The target was a protein annotated as tail tube terminase, possibly just one domain of it. The site was the face of a beta sheet and its adjoining loops and helices, where exposed aromatic and aliphatic side chains lay among charged ones.

Target sequence: MIASASARIAIVNSMKALLANTLDGTNPEFTTNLDGLVSSLPKRFEDIKEFPYVVIYPGDESFEYLPSAQQWSYFDVSILIYTRQADDEDRLIEQESLISDIKTLLDMNPKIRYNVTSSGENIPMHTTDVKVGSVSTDKGLFAPFGFAELTLTVKYQPMRRVFNE

Starting minibinder, 70 residues: MLTEEEAAERSIKIIKKYVKDPEKYDFEAVAELRSNNGHEFYRVRVYIYDKDGEEVGEAPFLYGADEVLD

This is the structural model for those sequences.
């Protein structure tokens, strides 16, 4: 009966939209503008033509099963941030501003809305929590480029599956 | 199909093009195979160490597993 749409894909797509639609140069609470350059598809660094460029992709996932056929999922997601600035100070400022804006935006949105398709129905859902676990950077070694990665864990409840009887 | 070793080697080759004085550093790359919506790709993290063995930087790269690198 059920070939469910992937919650992992739906959550990543919602995060992509959240970043692109919020960090668009029109929100006074944030200093950065991604100009819609957020992707969930891998792209070789050497093929990136426009900066800043952000990639969101899924990582590992673990589950905690409950007796009631419910479960919790702990879903790791990574966000890569690629920047390019000729000036060393501008490059540092842009990289640090992007890290700060993205982390702040995620901290403000622990309950990210997403939709799962089940049995022909579009079911609205939301995450339970979003936690940024780490940030790593190139630390300025690759002028004119900057590299950063945020790793985060999303907690959500997968949709309970019911088999036909 | 691209291997973990090929992705790791390419990442180090690319980083060395952009690091000033690359001979001052040691590089180590770790590649992991990931999947998003049926699309397989490698995430490669390059770790950069100074000659005292301290980590001074990291850089992540992505390569589709079906890519041909040249």
């Amino acid at each position: 009966m059920i070939a469910s749409a992937s919650a992992r894909i739906a959550i990543v797509n919602s995060m992509k939209a959240l970043l692109a639609n919020t960090l668009d140069g029109t929100n006074p609470e944030f200093t950065t503008n991604l100009d819609g350059l957020v992707s969930s598809l891998p792209k070789r660094f050497e093929d990136i033509k426009e900066f800043p460029y952000v990639v969101i992709y899924p990582g590992d996932e673990s589950f905690e099963y409950l007796p009631s056929a419910q479960q919790w999922s702990y879903f790791d997601v990574s966000i890569l941030i690629y920047t390019r600035q000729a000036d060393d100070e501008d490059r540092l400022i842009e990289q640090e501003s992007l890290i700060s804006d993205i982390k702040t935006l995620l901290d403000m949105n622990p309950k990210i809305r997403y939709n799962v398709t089940s049995s022909g129905e579009n079911i609205p859902m939301h995450t339970t929590d979003v936690k940024v676990g780490s940030v790593s950077t190139d630390k300025g070694l690759f002028a004119p480029f900057g590299f950063a990665e945020l790793t985060l864990t999303v907690k959500y409840q997968p949709m309970r599956r019911v088999f036909n009887e | 199909m691209l291997t973990e070793e090929e992705a790791a080697e390419r990442s180090i080759k690319i980083i060395k093009k952009y690091v000033k004085d690359p001979e001052k550093y040691d590089f180590e790359a770790v590649a992991e195979l990931r999947s998003n919506n049926g699309h397989e790709f490698y995430r490669v993290r390059v770790y950069i160490y100074d000659k005292d063995g301290e980590e001074v930087g990291e850089a992540p790269f992505l390569y589709g597993a079906d890519e041909v690198l040249d």

All structures and binding outcomes here were predicted from modeled complexes, and none was measured. Every mutation was in the binder, and each mutant was compared with the parent sequence, meaning the best design up to that point.

The binder was first changed by Asn37Phe/Ile48Leu/Val68Asp, and predicted binding was impaired. In the parent, loop residue Asn37 lay against the target's Ile9, Ile48 on strand 2 met the target's Leu141 and Phe142, and Val68 only grazed the interface. The mutant could not be placed reliably, so contacts could not identify the cause. The parent sequence stayed.

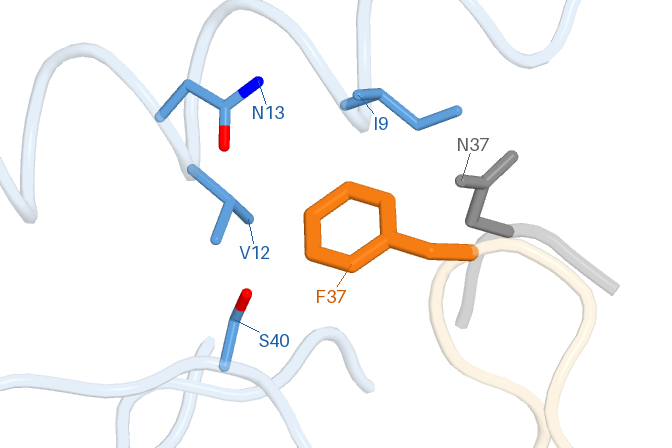
Asn37Phe near target Ile9, Val12, Asn13 and Ser40, with the old side chain gray, the new one orange and target residues blue. Dashes in these pictures mark polar contacts in a single prediction; the text follows the consensus of the predictions, so the two can differ.

The Ile14Val/Ile15Val/Glu58Leu mutant's engagement with the target was predicted to intensify. Both helix valines kept the isoleucines' contacts with target Phe45, Glu46 and Phe142. On strand 3, Glu58 had hardly reached the target, whereas Leu58 rested on target Ser136 and formed backbone hydrogen bonds with target Thr137 and Asp138. Removing a negative charge near that aspartate may have helped the backbones pair, though this mutation was not isolated. All three were carried forward.

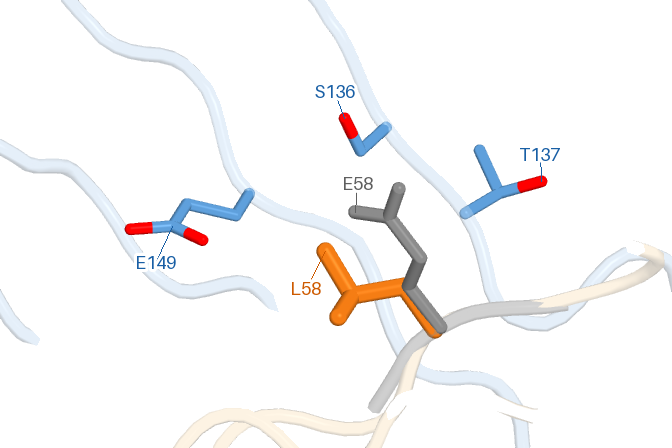
Glu58Leu beside target Ser136, Thr137 and Glu149.

The Tyr18Leu/Arg34Asn/Phe41Leu mutant's modeled grip was looser than before. Leu18 on the helix reached target Phe142 and Phe147 as well as the tyrosine's partners, and binder Leu41 kept its predecessor's contacts with target Pro42 and Tyr57. On strand 1, however, Arg34's salt bridge to target Asp60 gave way to a hydrogen bond with target Tyr57. Losing that charge pair or the aromatic rings may have outweighed the gains, and the mutations were dropped.

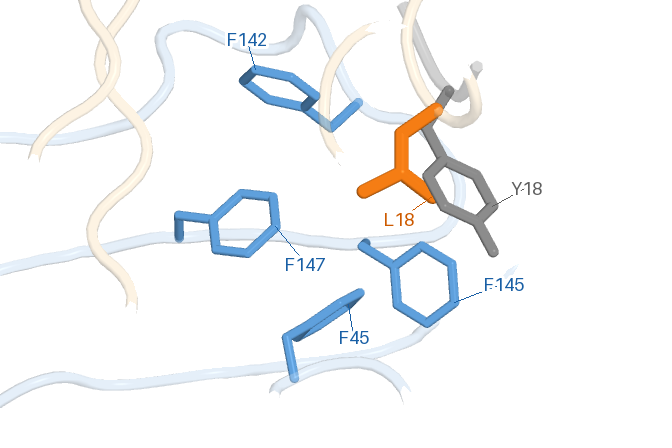
Tyr18Leu among target Phe45, Phe142, Phe145 and Phe147.

Next came Arg43Glu/Pro60Ile, and what followed was a large enhancement of predicted binding. Ile60 on strand 3 kept proline's contacts with target Leu80 and Phe147 and its backbone hydrogen bond to target Tyr82, while also reaching target Glu149. Glu43 on strand 2 still hydrogen-bonded to target Tyr57, but traded a salt bridge with target Glu149 for a like-charge approach. Because that trade looked unfavorable and isoleucine suits a strand better than proline, position 60 was a plausible but unproven source of the gain. Both mutations joined the parent sequence.

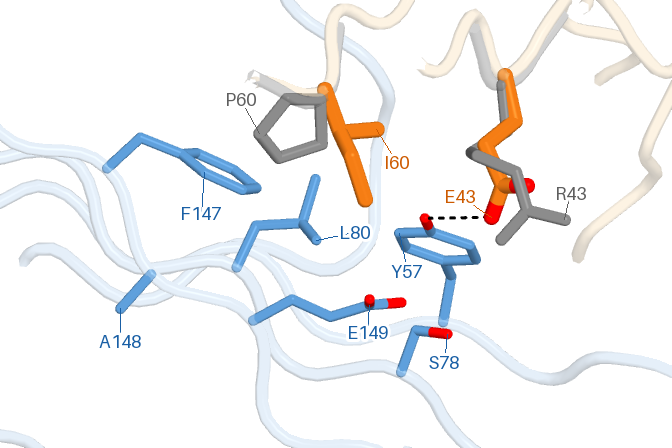
Pro60Ile and Arg43Glu with target Tyr57, Leu80, Phe147 and Glu149.

With Val19Ile/Val56Glu, computed engagement faded. Loop residue Ile19 reached target Leu141 and Phe142, which valine had only brushed, but Glu56 on strand 3 gave up valine's packing against that leucine. Binder Ile60 also lost target Phe147. A carboxylate probably made a poor neighbor for this greasy loop, and neither mutation was kept.

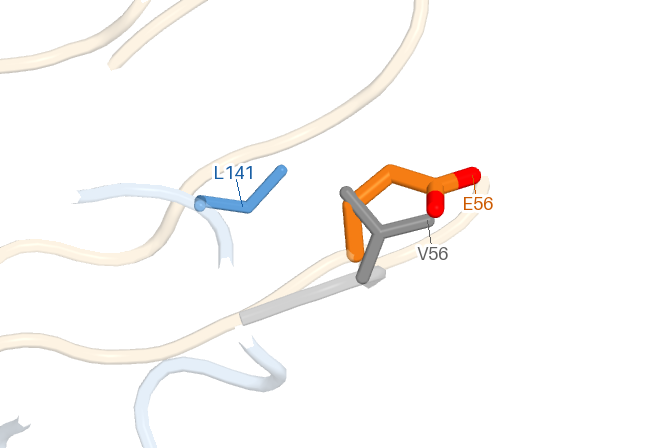
Val56Glu beside target Leu141.

The Arg10Lys/Ile60Met mutant's predicted grip was no tighter or looser than before. Lys10 on the helix preserved the salt bridge to target Glu46, and Met60 reproduced isoleucine's contacts. Each replacement apparently supplied similar chemistry, and the parent sequence stood.

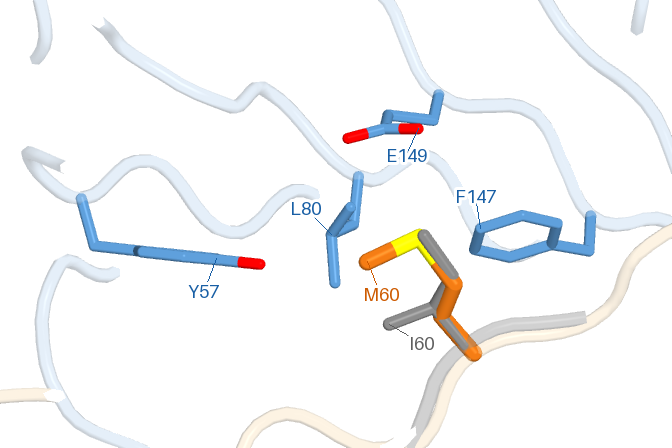
Ile60Met with target Tyr57, Leu80, Phe147 and Glu149.

Changing strand 3 by Phe61Ile/Leu62Gln severely impaired predicted binding. Leu62 had sat among target Pro42, Val55, Tyr57 and Leu80, and glutamine held only the proline and leucine. Ile61 retained target Phe45 but lost target Phe142. A smaller side chain and a polar amide probably left this hydrophobic surface poorly covered. The mutant was discarded.

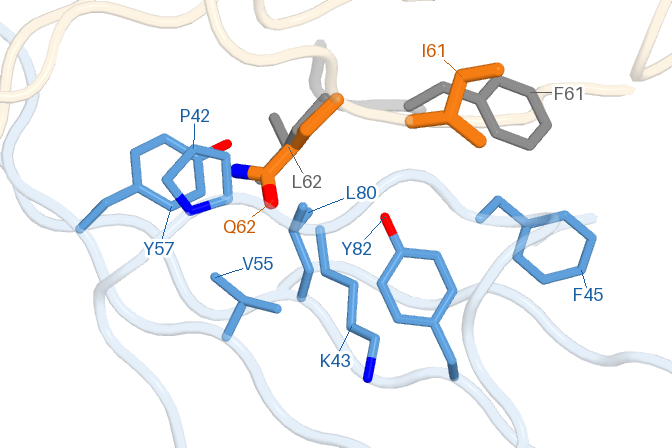
Leu62Gln and Phe61Ile with target Pro42, Phe45, Val55, Tyr57 and Leu80.

The His39Tyr/Ala59Ile/Gly64Tyr mutant was expected to engage more strongly. On strand 3, Ala59 had touched only target Phe147, while isoleucine also reached target Asp138 and Phe142. Tyr64 settled against target Pro42, which glycine had scarcely met, whereas Tyr39 on strand 2 lost histidine's contact with target Leu41. Filling space along strand 3 seemed the likeliest benefit, and all three mutations entered the parent sequence.

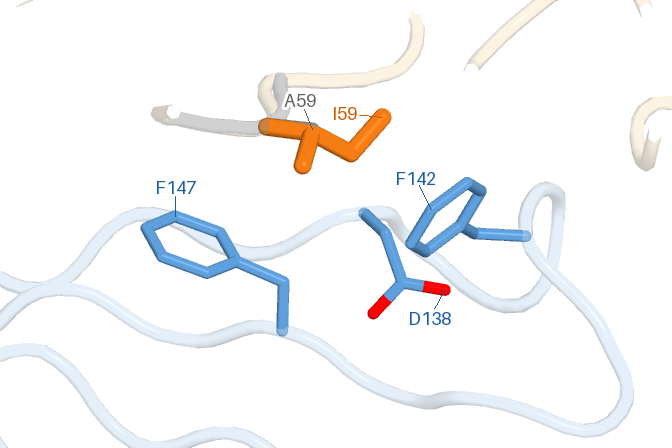
Ala59Ile with target Asp138, Phe142 and Phe147.

The Asn36Glu/Leu58Lys mutant's computed grip was about the same as before. Glu36 on strand 1 added a salt bridge to target Arg8, and Lys58 added one to target Glu149 while keeping the backbone pairing. Exposed charge pairs often barely repay the cost of shedding water, which may explain the result. The parent sequence was retained.

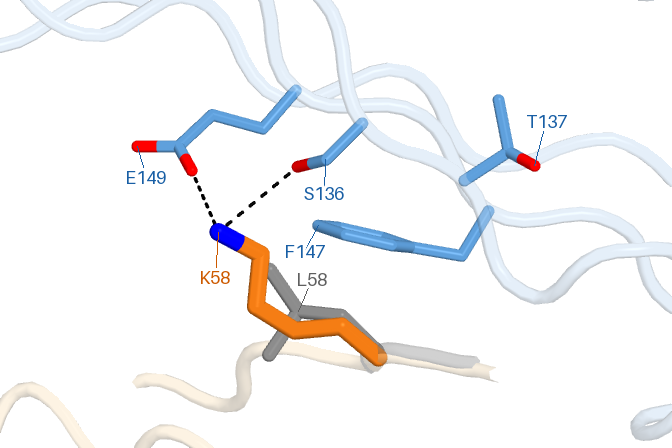
Leu58Lys near target Ser136, Thr137, Phe147 and Glu149.

Val19Trp/Arg34Glu/Leu62Glu brought a large impairment in predicted binding, and no trustworthy arrangement of the complex emerged. Judging from the parent, Glu62 would have put a charge against target Pro42, Tyr57 and Leu80, Glu34 would have faced target Asp60 with a like charge, and Trp19 might have crowded target Leu141. Any of these could have contributed, and none was kept.

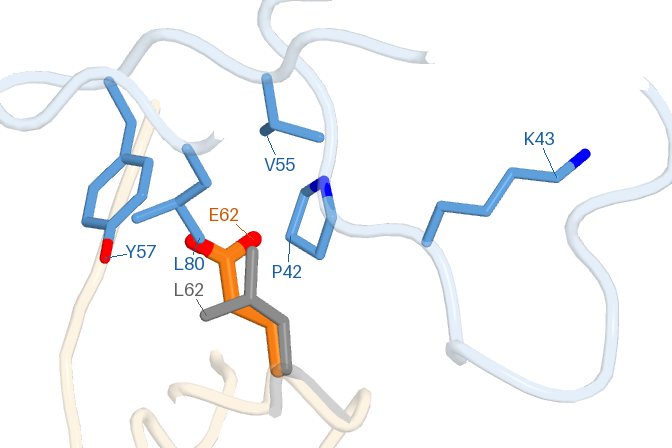
Leu62Glu laid onto the parent's pose, near target Pro42, Val55, Tyr57 and Leu80.

The Asn37Asp/Leu58Gln/Ile59Val mutant's modeled engagement remained steady. Asp37 still met target Ile9, and Val59 kept target Phe142 and Phe147, though not Asp138. Gln58 preserved the backbone hydrogen bonds, as lysine had, suggesting that pairing mattered more there than a hydrophobic side chain. The parent sequence was unchanged.

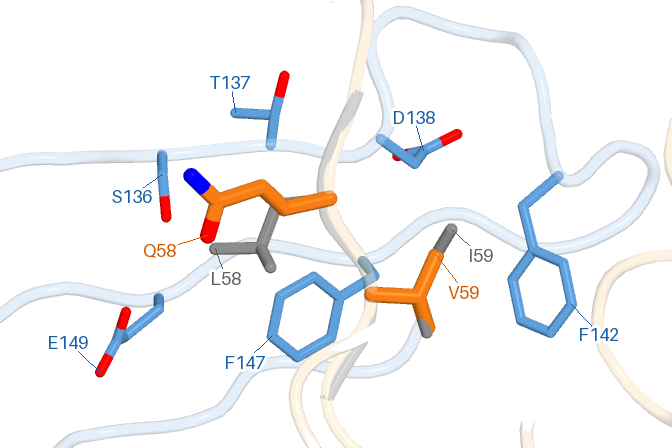
Leu58Gln and Ile59Val with target Thr137, Asp138, Phe142 and Phe147.

The Tyr18Met/Arg34Leu mutant's predicted hold was looser. Met18 kept target Phe142 and Phe145 and added Phe45, but Leu34 exchanged the salt bridge to target Asp60 for contact with target Tyr57, and binder Leu58 lost its backbone pairing. Those polar losses may have been responsible, although positions 18 and 34 had again changed together. Both mutations were dropped.

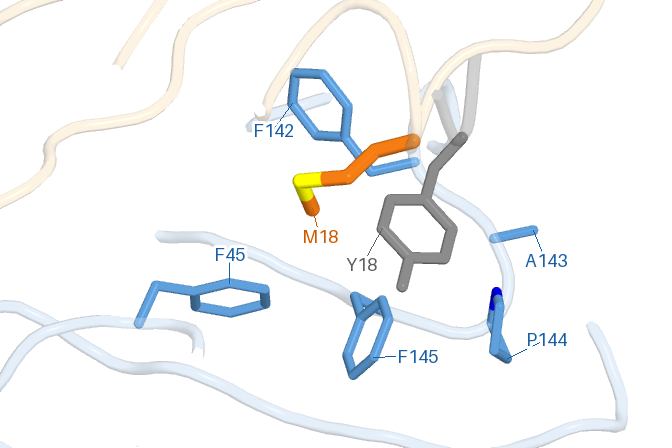
Tyr18Met near target Phe45, Phe142 and Phe145.

The binder was then changed by Val14Tyr/Tyr63Gln/Tyr64Phe, which impaired computed binding. Tyr14 added target Glu46 to valine's contacts, and Phe64 stayed on target Pro42, but Gln63 lost the tyrosine's contact with target Arg44. That loss or the extra bulk on the helix could have been the cost. The parent sequence stayed.

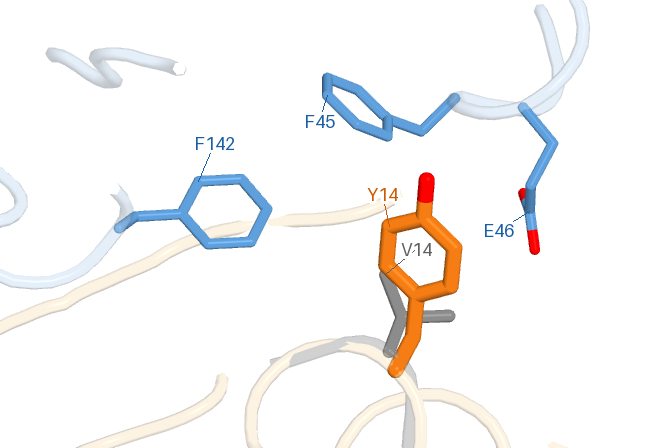
Val14Tyr with target Phe45, Glu46 and Phe142.

For Asn36His/Asn37Val/Ile59Glu, predicted engagement faded sharply, and the modeled placement was too uncertain to read contacts from. In the parent, the asparagines had touched target Pro58 and Ile9. Glu59 would have set a carboxylate against target Phe142 and Phe147 and beside target Asp138, making it the leading suspect, though an unconfirmed one. The mutant was set aside.

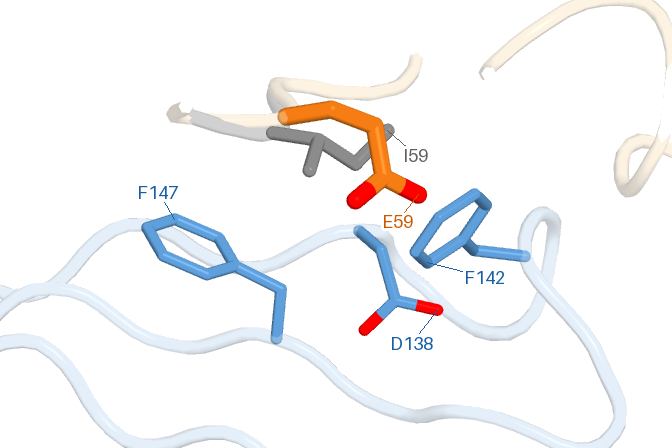
Ile59Glu laid onto the parent's pose, beside target Asp138, Phe142 and Phe147.

The Val56Met/Phe61Leu/Leu69Tyr mutant's expected grip was looser than the parent's. Met56 only skimmed target Leu141, where valine had nestled, and Leu61, like isoleucine earlier, held target Phe45 without Phe142. A new contact between loop residue Tyr69 and target Arg44 apparently did not compensate, and the parent sequence remained.

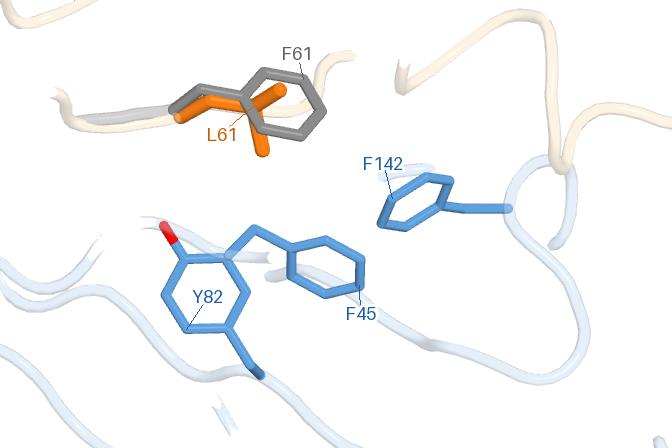
Phe61Leu with target Phe45, Tyr82 and Phe142.

Ile48Ala/Ile60Val/Leu62Val was followed by impaired binding in the prediction. Ala48 nearly let go of target Leu141, Val60 lost target Leu80 and Glu149, and Val62 lost target Tyr57 and Leu80. All three remained hydrophobic, so the problem was probably reach. None was carried forward.

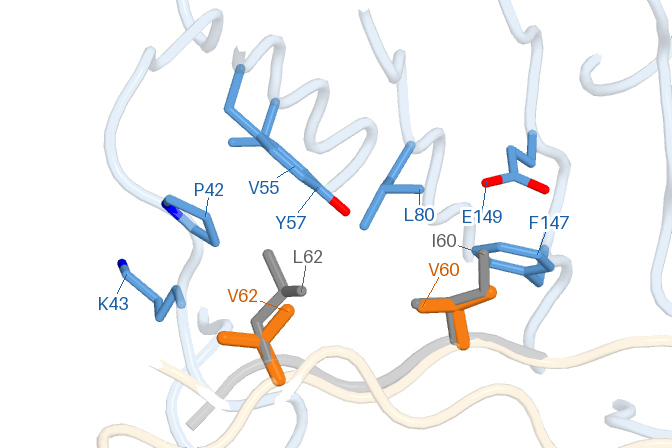
Ile60Val and Leu62Val with target Pro42, Tyr57, Leu80, Phe147 and Glu149.

The best design overall carried Ile14Val/Ile15Val/His39Tyr/Arg43Glu/Glu58Leu/Ala59Ile/Pro60Ile/Gly64Tyr. It was predicted to bind far better than the starting design, with a confidently modeled interface.

Final sequence: MLTEEEAAERSIKVVKKYVKDPEKYDFEAVAELRSNNGYEFYEVRVYIYDKDGEEVGLIIFLYYADEVLD

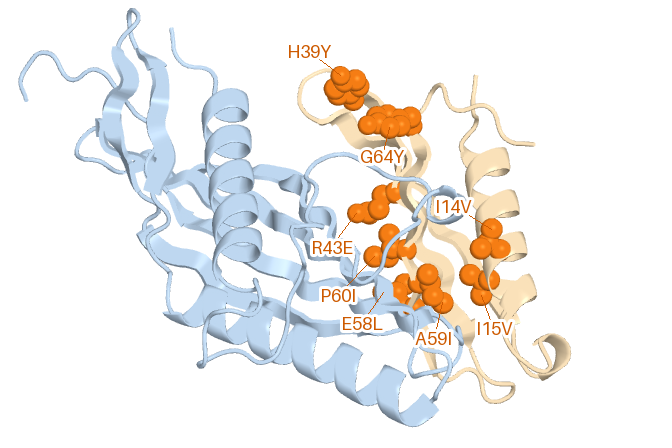
The whole final complex, with the target pale blue, the binder pale orange and side chains that differ from the start as orange spheres.

The predictions favored a binder whose strand 3 both paired with the target's backbone and covered its hydrophobic face. Position 58 supplied the pairing, with leucine, lysine or glutamine. Isoleucine or valine suited position 59, against target Phe142 and Phe147, and isoleucine or methionine suited 60, over target Leu80. Phenylalanine at 61 spanned target Phe45 and Phe142, leucine at 62 reached target Tyr57 and Leu80, and tyrosines at 63 and 64 covered target Arg44 and Pro42.

Around that strand, the favored binder kept Val14 and Tyr18 on the target's phenylalanine cluster, Ile48 and Val56 on target Leu141, and Arg34 opposite target Asp60. Since mutations always came in groups, these preferences remained inferences. The predictions argued against acidic residues at binder positions 56, 59 and 62, a polar amide at 62, and trimming several hydrophobic side chains together, and they gave no reason to expect a gain from extra salt bridges alone.